Student: The target is the pEK499-p136 HEPN domain-containing protein from Betaproteobacteria.

Target sequence: MKRPAQRGLPDQPGAFARQFVLDRLAGFEKDMGICLTPAPSKTRAGPTHAYFPALAACCGTLEYLSALYRGRINGVGWPDVARWAVRYLPQPDYGEDAVRVLVDAFRNAVAHRGIATGVWVDRNPGPDHGRRLTWKVLADSRRPSVRIVSEEGKLQSDPPWPCAYTHRVHIHLKSMSVDIREGAVQYAEDLLRETQLSDRFYGCMRQLYPQ

Starting nanobody, numbered sequentially along the chain: QVQLVESGGGPVEAGGSLRLSCAASGRTSSITAMAWFRQAPGKEREFLSVLYDFIDFISIADSVKGRFTMSRDPAKITVYLQMNGLKPEDTAVYYCAARSLDRPLRPGNPDSYDDWGQGTQVTVSS

Predicted complex (target, then binder):
Amino acid sequence: MKRPAQRGLPDQPGAFARQFVLDRLAGFEKDMGICLTPAPSKTRAGPTHAYFPALAACCGTLEYLSALYRGRINGVGWPDVARWAVRYLPQPDYGEDAVRVLVDAFRNAVAHRGIATGVWVDRNPGPDHGRRLTWKVLADSRRPSVRIVSEEGKLQSDPPWPCAYTHRVHIHLKSMSVDIREGAVQYAEDLLRETQLSDRFYGCMRQLYPQ
Amino acid sequence: QVQLVESGGGPVEAGGSLRLSCAASGRTSSITAMAWFRQAPGKEREFLSVLYDFIDFISIADSVKGRFTMSRDPAKITVYLQMNGLKPEDTAVYYCAARSLDRPLRPGNPDSYDDWGQGTQVTVSS
């Protein structure tokens, strides 16, 4: 069905929205390529990577895509990311628990220089309440890309006092970046075909580029 | 456009090994993924493996995992399929395929790929 022309839209709104997402995705791909290129380490036996910038790029891209998908830039929470993930990311790999931990724990560690060295206390009501999560971020292709593993221990050398944890969150950055890339490409294609998605996208465009 | 040329096929005895090559030319900077497929007589094209260009990520189909491996050269314009422990049921025409940025990738779906080679025959004798 042909959509009537509207003021304040480009001539082909779906095609513009699709290309806008693909252009942003090209930037994400470049950033991940740089972050995950091995670099020599003077203190390690093997190569090192920019793990935390890479994870930040992944999480930021997921939040941005979720904002576009819901039609509003501000106030993205883990349920918004979970709704995008149900449609565009492999399931059950990106189920509600994995998504909630990514969004809430990462955002709450905003000032932390390395997420893998901090401990996040889960305040979610229910059986997972009070679990203490630490991170293990890897530049590899293992699946599922996000794994929450029961593992009791203490962080000893980085914090000013021993810090207990009960779980470890494994992040596999290469597989996560492929998952995000392919989900975003599919979302871009859907913007071309689905007027409701395109309309929400332009809701965000009006917030980002006010007229 | 991208041109793809497969090589390295031929007859081989069961249990043997072959290494297939796919050389890309033309607008190779537009390639975002490269893949191997095969097609046995009377069957549909079967996905074997895919490599994503922006990172060193390779996925291999379960049916050949442990026997086949995919790799690329440092220049990123040639990909390889190393095939070990070959069986008569591996007899097929083997195809290289490439995808550009502007198409969704479903690795197992041939329609996801923009450019195809002409194929190279692998024949495994018992």
């Amino acid at each position: 069905m042909k959509r009537p022309a509207q003021r304040g839209l480009p001539d082909q709104p779906g095609a513009f929205a699709r290309q806008f997402v693909l252009d942003r995705l090209a930037g994400f791909e470049k950033d991940m390529g740089i972050c995950l290129t091995p670099a020599p380490s003077k203190t390690r036996a093997g190569p090192t990577h920019a793990y935390f910038p890479a994870l930040a790029a992944c999480c930021g891209t997921l939040e941005y895509l979720s904002a576009l998908y819901r039609g509003r830039i501000n106030g993205v929470g883990w349920p918004d990311v979970a709704r995008w993930a149900v449609r565009y990311l492999p399931q059950p790999d990106y189920g509600e628990d994995a998504v909630r931990v990514l969004v809430d724990a990462f955002r709450n560690a905003v000032a932390h220089r390395g997420i893998a060295t901090g401990v996040w206390v889960d305040r979610n009501p229910g059986p997972d309440h009070g679990r203490r999560l630490t991170w293990k971020v890897l530049a590899d292709s293992r699946r599922p890309s996000v794994r929450i593993v029961s593992e009791e221990g203490k962080l000893q050398s980085d914090p000013p006092w021993p810090c207990a944890y009960t779980h470890r969150v494994h992040i596999h950055l290469k597989s996560m970046s492929v998952d995000i890339r392919e989900g975003a490409v599919q979302y871009a294609e859907d913007l071309l075909r689905e007027t409701q998605l395109s309309d929400r996208f332009y809701g965000c465009m009006r917030q980002l580029y006010p007229q | 456009q991208v041109q793809l040329v497969e090589s390295g096929g031929g007859p081989v005895e069961a249990g043997g090994s072959l290494r297939l090559s796919c050389a890309a030319s033309g607008r190779t900077s537009s390639i975002t993924a490269m893949a191997w497929f095969r097609q046995a007589p009377g069957k549909e094209r079967e996905f074997l493996s895919v490599l994503y260009d922006f990172i060193d990520f390779i996925s291999i189909a379960d049916s050949v995992k442990g026997r086949f491996t995919m790799s690329r050269d440092p220049a990123k314009i040639t990909v390889y399929l190393q095939m070990n422990g070959l069986k008569p049921e591996d007899t097929a025409v083997y195809y290289c395929a490439a995808r550009s940025l502007d198409r969704p990738l479903r690795p197992g779906n041939p329609d996801s790929y923009d450019d195809w080679g002409q194929g190279t025959q692998v024949t495994v004798s018992s």

All structures and binding outcomes here are computed predictions, not measurements.

What does the binder's Asp102 to Asn edit in CDR3 do?

Tutor: Predicted affinity rises. Asp102 only grazes the target's Arg18, whereas Asn makes a backbone hydrogen bond with it and rests against target Leu22. The binder's Pro104 also gains contact with target Gln186. A neutral amide may settle more easily beside leucine than a charged group does. This variant becomes the parent.

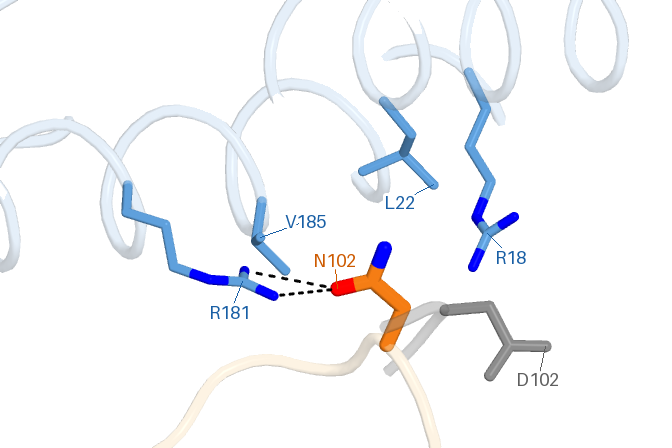
Asp102 to Asn, with the old side chain gray, the new one orange, and target Arg18, Leu22, Arg181 and Val185 blue. Dashes in these pictures mark polar contacts in a single prediction; a bond that most other predictions lack is treated as absent in the text.

Student: What about Ile55 to Asp, in CDR2?

Tutor: It is predicted to bind far worse. Ile55 lies against the target's Met32 and Lys174. The variant has no reliable pose, so its contacts are unknown, but a charge probably suits methionine and lysine's hydrocarbon stem poorly. Ile55 stays.

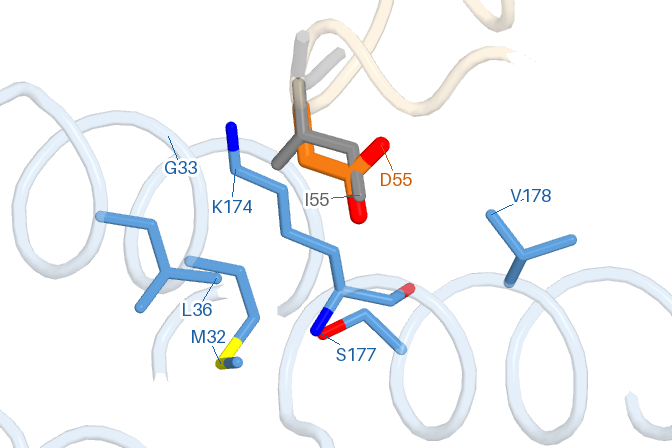
Ile55 to Asp, overlaid on the parent's pose, near target Met32, Leu36 and Lys174.

Student: And Arg103 to Met, in CDR3?

Tutor: The predicted effect is negative, so Arg103 is kept. Arginine just brushes the target's Val185, and methionine just brushes its Arg18. Such marginal contacts don't explain the loss.

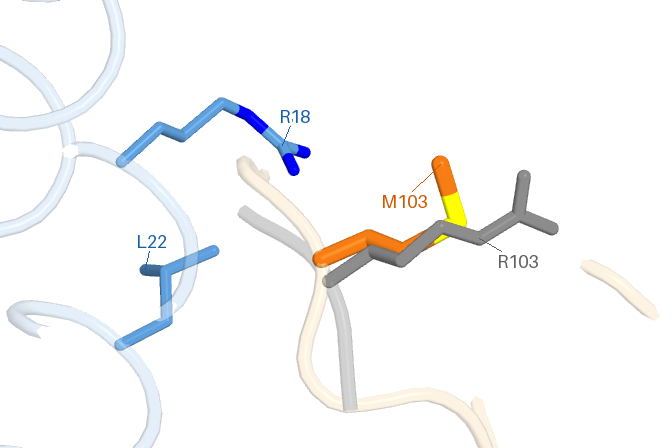
Arg103 to Met, with the parent overlaid on the variant's pose, near target Arg18 and Leu22.

Student: How does Thr32 to Ile, in CDR1, fare?

Tutor: This variant is predicted to bind better. Either side chain hardly reaches the target's Arg181, so the benefit seems indirect. The binder's Tyr52 gains packing against Arg181 and a hydrogen bond to target Glu182, while its Ile55 gains a backbone hydrogen bond to target Lys174. Perhaps the nonpolar isoleucine helps seat CDR2. The parent now carries Ile32 and Asn102.

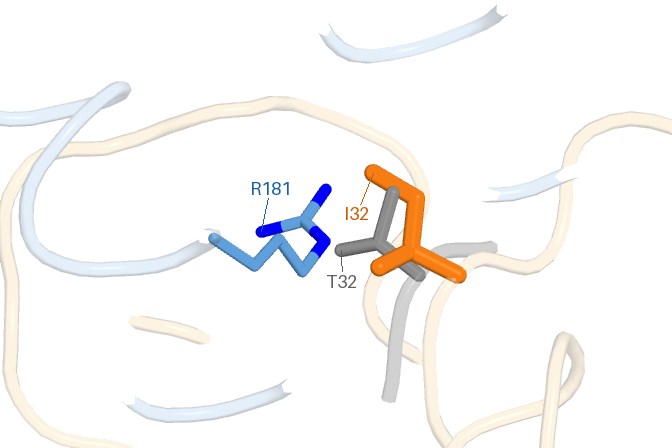
Thr32 to Ile beside target Arg181.

Student: What happens with Ile32 to Glu?

Tutor: Predicted affinity falls. Glutamate forms a salt bridge with the target's Arg181, but the binder's Asn102 loses its hydrogen bond to that arginine. Binder Phe54 also parts from target Met32, and the backbone bond from Ile55 to target Lys174 disappears. The charge pair apparently fails to repay those losses, and Ile32 remains.

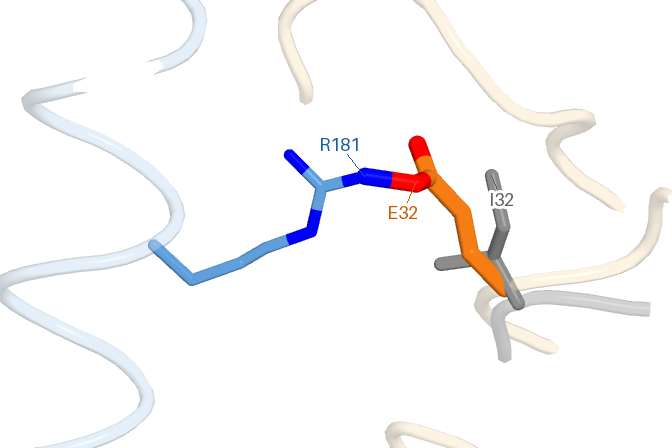
Ile32 to Glu beside target Arg181.

Student: And Ile55 to Met?

Tutor: Predicted affinity falls steeply. Methionine still meets the target's Met32 and Lys174 and adds Leu36, but lacks the backbone hydrogen bond. The binder's Tyr52 loses its packing on target Arg181 and its bond to Glu182, while binder Phe57 trades target Lys174 for Arg143. The longer side chain may push CDR2 out of place. The parent is unchanged.

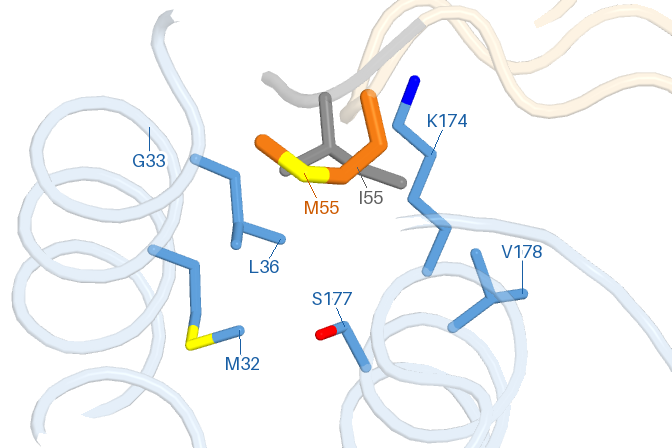
Ile55 to Met among target Met32, Leu36 and Lys174.

Student: What does Pro104 to Glu do in CDR3?

Tutor: Its predicted effect is strongly negative. Proline sits against the target's Gln186 and Glu189, and the variant cannot be placed with confidence. Glutamate might be repelled by Glu189, and removing proline's ring might loosen the loop. Pro104 is retained.

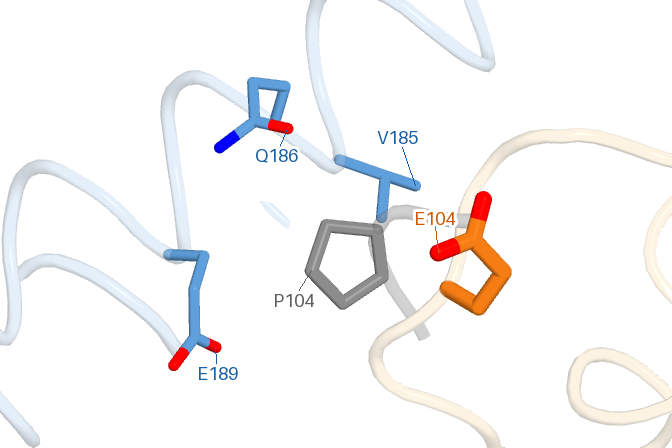
Pro104 to Glu, overlaid on the parent's pose, near target Val185, Gln186 and Glu189.

Student: What about Asn102 to Asp, now with Ile32 present?

Tutor: That variant is predicted to bind much worse. In the parent, Asn102 touches the target's Leu22 and Val185 and hydrogen-bonds to Arg181. Aspartate keeps Leu22, makes a backbone bond with Arg18 and forms a salt bridge with Arg181. However, it gives up Val185, and binder Phe54 loses target Met32. Burying a charge among nonpolar neighbours may cost more than the bridge returns. Asn102 stays.

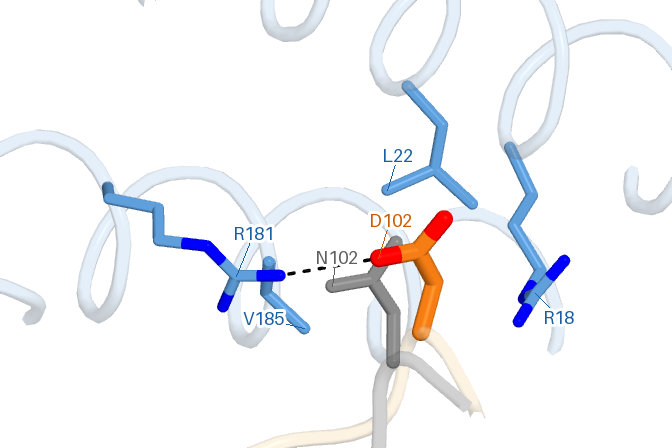
Asn102 to Asp among target Arg18, Leu22, Arg181 and Val185.

Student: And Tyr52 to Pro, in CDR2?

Tutor: Predicted affinity falls sharply, with no dependable pose. Tyrosine covers the target's Val178, Arg181 and Glu182 and hydrogen-bonds to the last. Proline has neither that reach nor a hydroxyl, and it could distort the backbone. The parent keeps Tyr52.

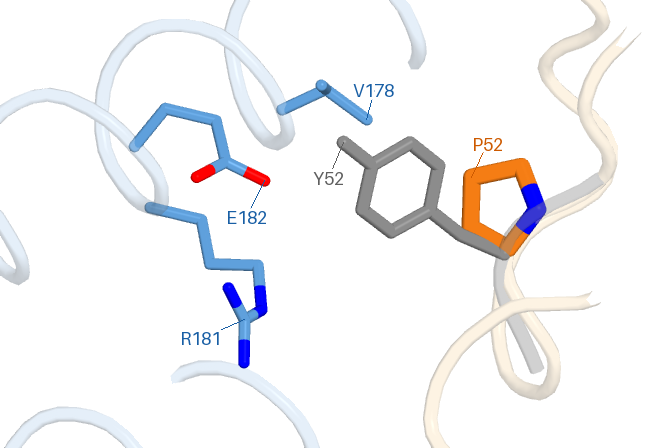
Tyr52 to Pro, overlaid on the parent's pose, near target Val178, Arg181 and Glu182.

Student: How does Ile32 to His turn out?

Tutor: It is predicted to bind worse. Histidine both presses against the target's Arg181 and hydrogen-bonds to it, yet binder Phe54, Ile55 and Asn102 lose the same contacts as with glutamate here. This suggests that a polar partner at position 32 competes with Asn102 for the arginine. Ile32 is kept.

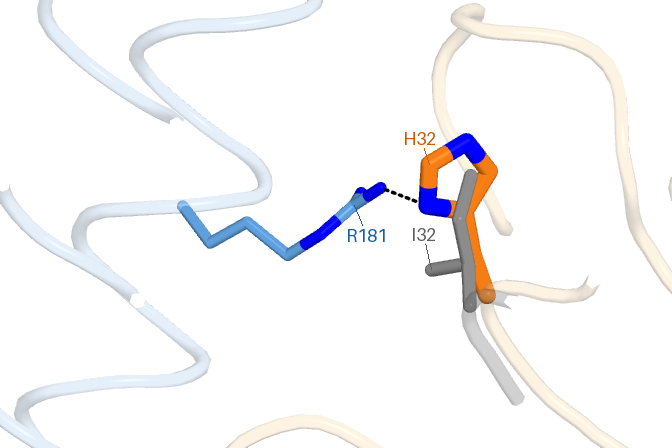
Ile32 to His beside target Arg181.

Student: What about Asn102 to Met?

Tutor: The predicted effect is large and negative, and no trustworthy pose emerges. Methionine could in principle suit the target's Leu22 and Val185, but it is longer than asparagine and a poor hydrogen-bond partner for Arg181. The edit is dropped.

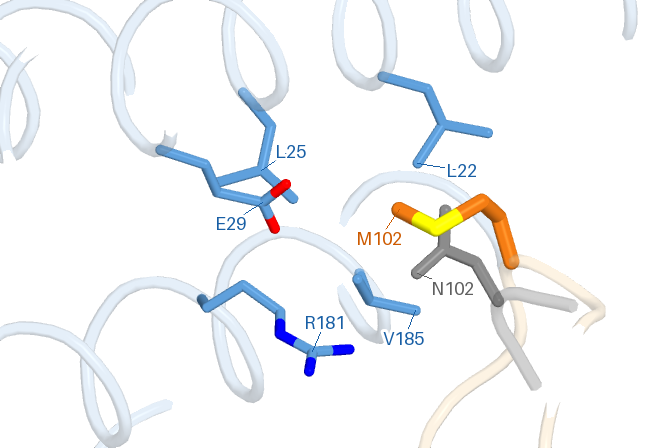
Asn102 to Met near target Leu22, Leu25, Glu29, Arg181 and Val185.

Student: And Asn102 to Thr?

Tutor: Predicted affinity falls a long way, again without a reliable pose. Threonine is neutral and polar too, but shorter and branched near the backbone, so it may not span the target's Leu22, Arg181 and Val185 as asparagine does. Asn102 remains.

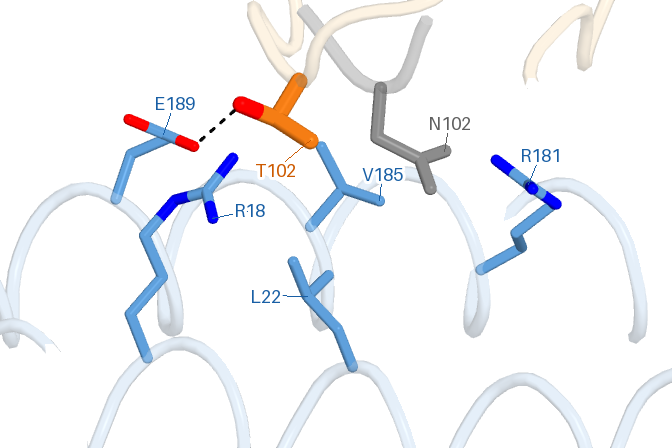
Asn102 to Thr near target Arg18, Leu22, Arg181 and Val185.

Student: What happens with Pro104 to Ile?

Tutor: The variant is predicted to bind far worse, and its placement is uncertain. Isoleucine brings no charge toward the target's Gln186 and Glu189, so repulsion cannot explain both results here. Proline's compact ring and backbone restraint are likelier to be what matters. Pro104 stays.

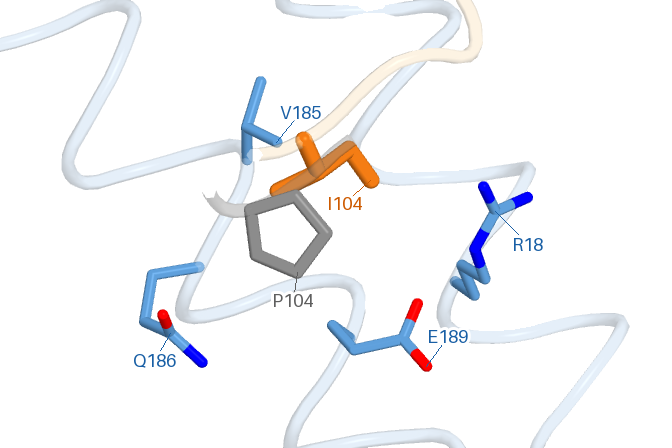
Pro104 to Ile, overlaid on the parent's pose, near target Val185, Gln186 and Glu189.

Student: And Ile55 to Val?

Tutor: Predicted affinity rises greatly. Valine keeps the contacts with the target's Met32 and Lys174, including the backbone hydrogen bond, and adds Leu36. Binder Phe57 gains target Arg143, and binder Ile58 forms a backbone hydrogen bond with target Ser141. The methionine variant also reaches Leu36 and Arg143, so those contacts alone are not enough. More likely, a smaller residue with the same branching lets CDR2 settle closer with its hydrogen bonds intact. Val55 joins the parent.

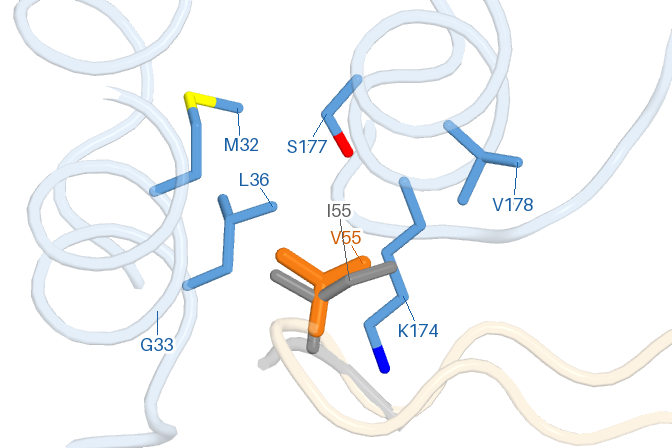
Ile55 to Val among target Met32, Leu36 and Lys174.

Student: What does Phe54 to Leu do in CDR2?

Tutor: The predicted effect is strongly negative. Phenylalanine spreads across the target's Glu29, Met32, Ser177, Val178 and Arg181, while the variant has no convincing pose. Leucine is nonpolar as well, but probably cannot fill the space of a broad, flat ring. Phe54 is retained.

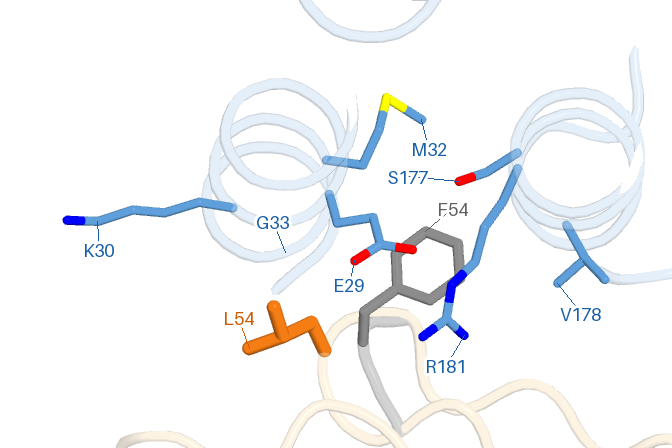
Phe54 to Leu among target Glu29, Met32, Ser177, Val178 and Arg181.

Student: How about Val55 to Leu?

Tutor: It is predicted to bind much worse. Leucine only skims the target's Met32, Gly33, Leu36 and Ser177, without valine's hold on Lys174. Binder Ile32 and Tyr52 lose their packing against target Arg181, and binder Phe57 leaves target Arg143. A new salt bridge from binder Arg99 to target Glu182 does not compensate. Leucine's bulk, branching farther out, may wedge the loop away. Val55 stays.

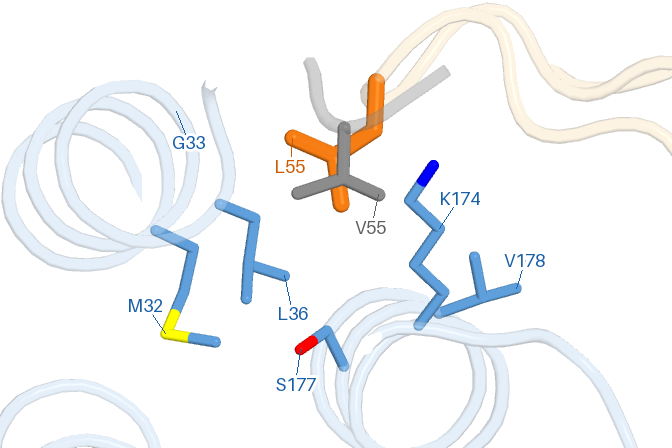
Val55 to Leu among target Met32, Gly33, Leu36, Lys174 and Ser177.

Student: Which design comes out best overall?

Tutor: The one combining Thr32 to Ile, Ile55 to Val and Asp102 to Asn. It is predicted to bind far better than the starting nanobody, with a confidently modelled interface.

Final sequence: QVQLVESGGGPVEAGGSLRLSCAASGRTSSIIAMAWFRQAPGKEREFLSVLYDFVDFISIADSVKGRFTMSRDPAKITVYLQMNGLKPEDTAVYYCAARSLNRPLRPGNPDSYDDWGQGTQVTVSS

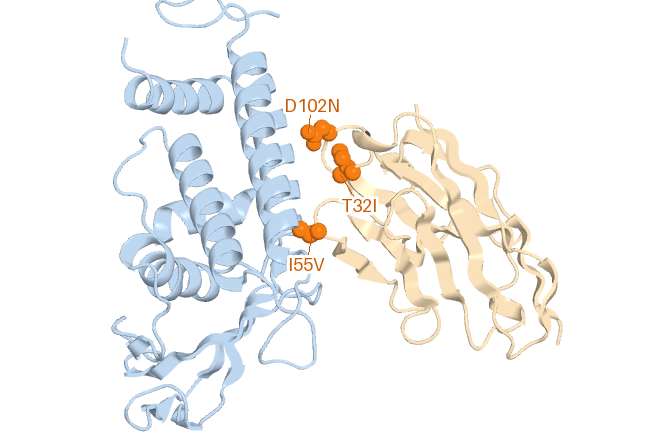
The final complex, with the target pale blue, the binder pale orange and the side chains that differ from the start as orange spheres.

Student: So what does this target want from a binder?

Tutor: The predictions favor a closely fitted CDR2 on a mostly helical surface. That means aromatic rings, with Tyr52 bonding to target Glu182 and Phe54 lying against target Met32 and Arg181, plus a small, branched Val55 by target Met32, Leu36 and Lys174. Binder Phe57 and Ile58 extend the interface to the target loop around Ser141, although no variant tests them.

In CDR3, they favor a neutral amide at 102, between target Leu22 and Arg181, and proline at 104 against target Val185, Gln186 and Glu189. The untested binder Leu105 adds a backbone bond to target Glu182. In CDR1, nonpolar isoleucine is preferred at 32.

They weigh against polar partners for target Arg181 at position 32, charged or bulkier residues at 55, and the replacements tried for Tyr52, Phe54, Asn102, Arg103 and Pro104. Each new salt bridge comes with lost contacts elsewhere and lower predicted affinity, so preserving packing and hydrogen bonds appears to matter more here than pairing charges.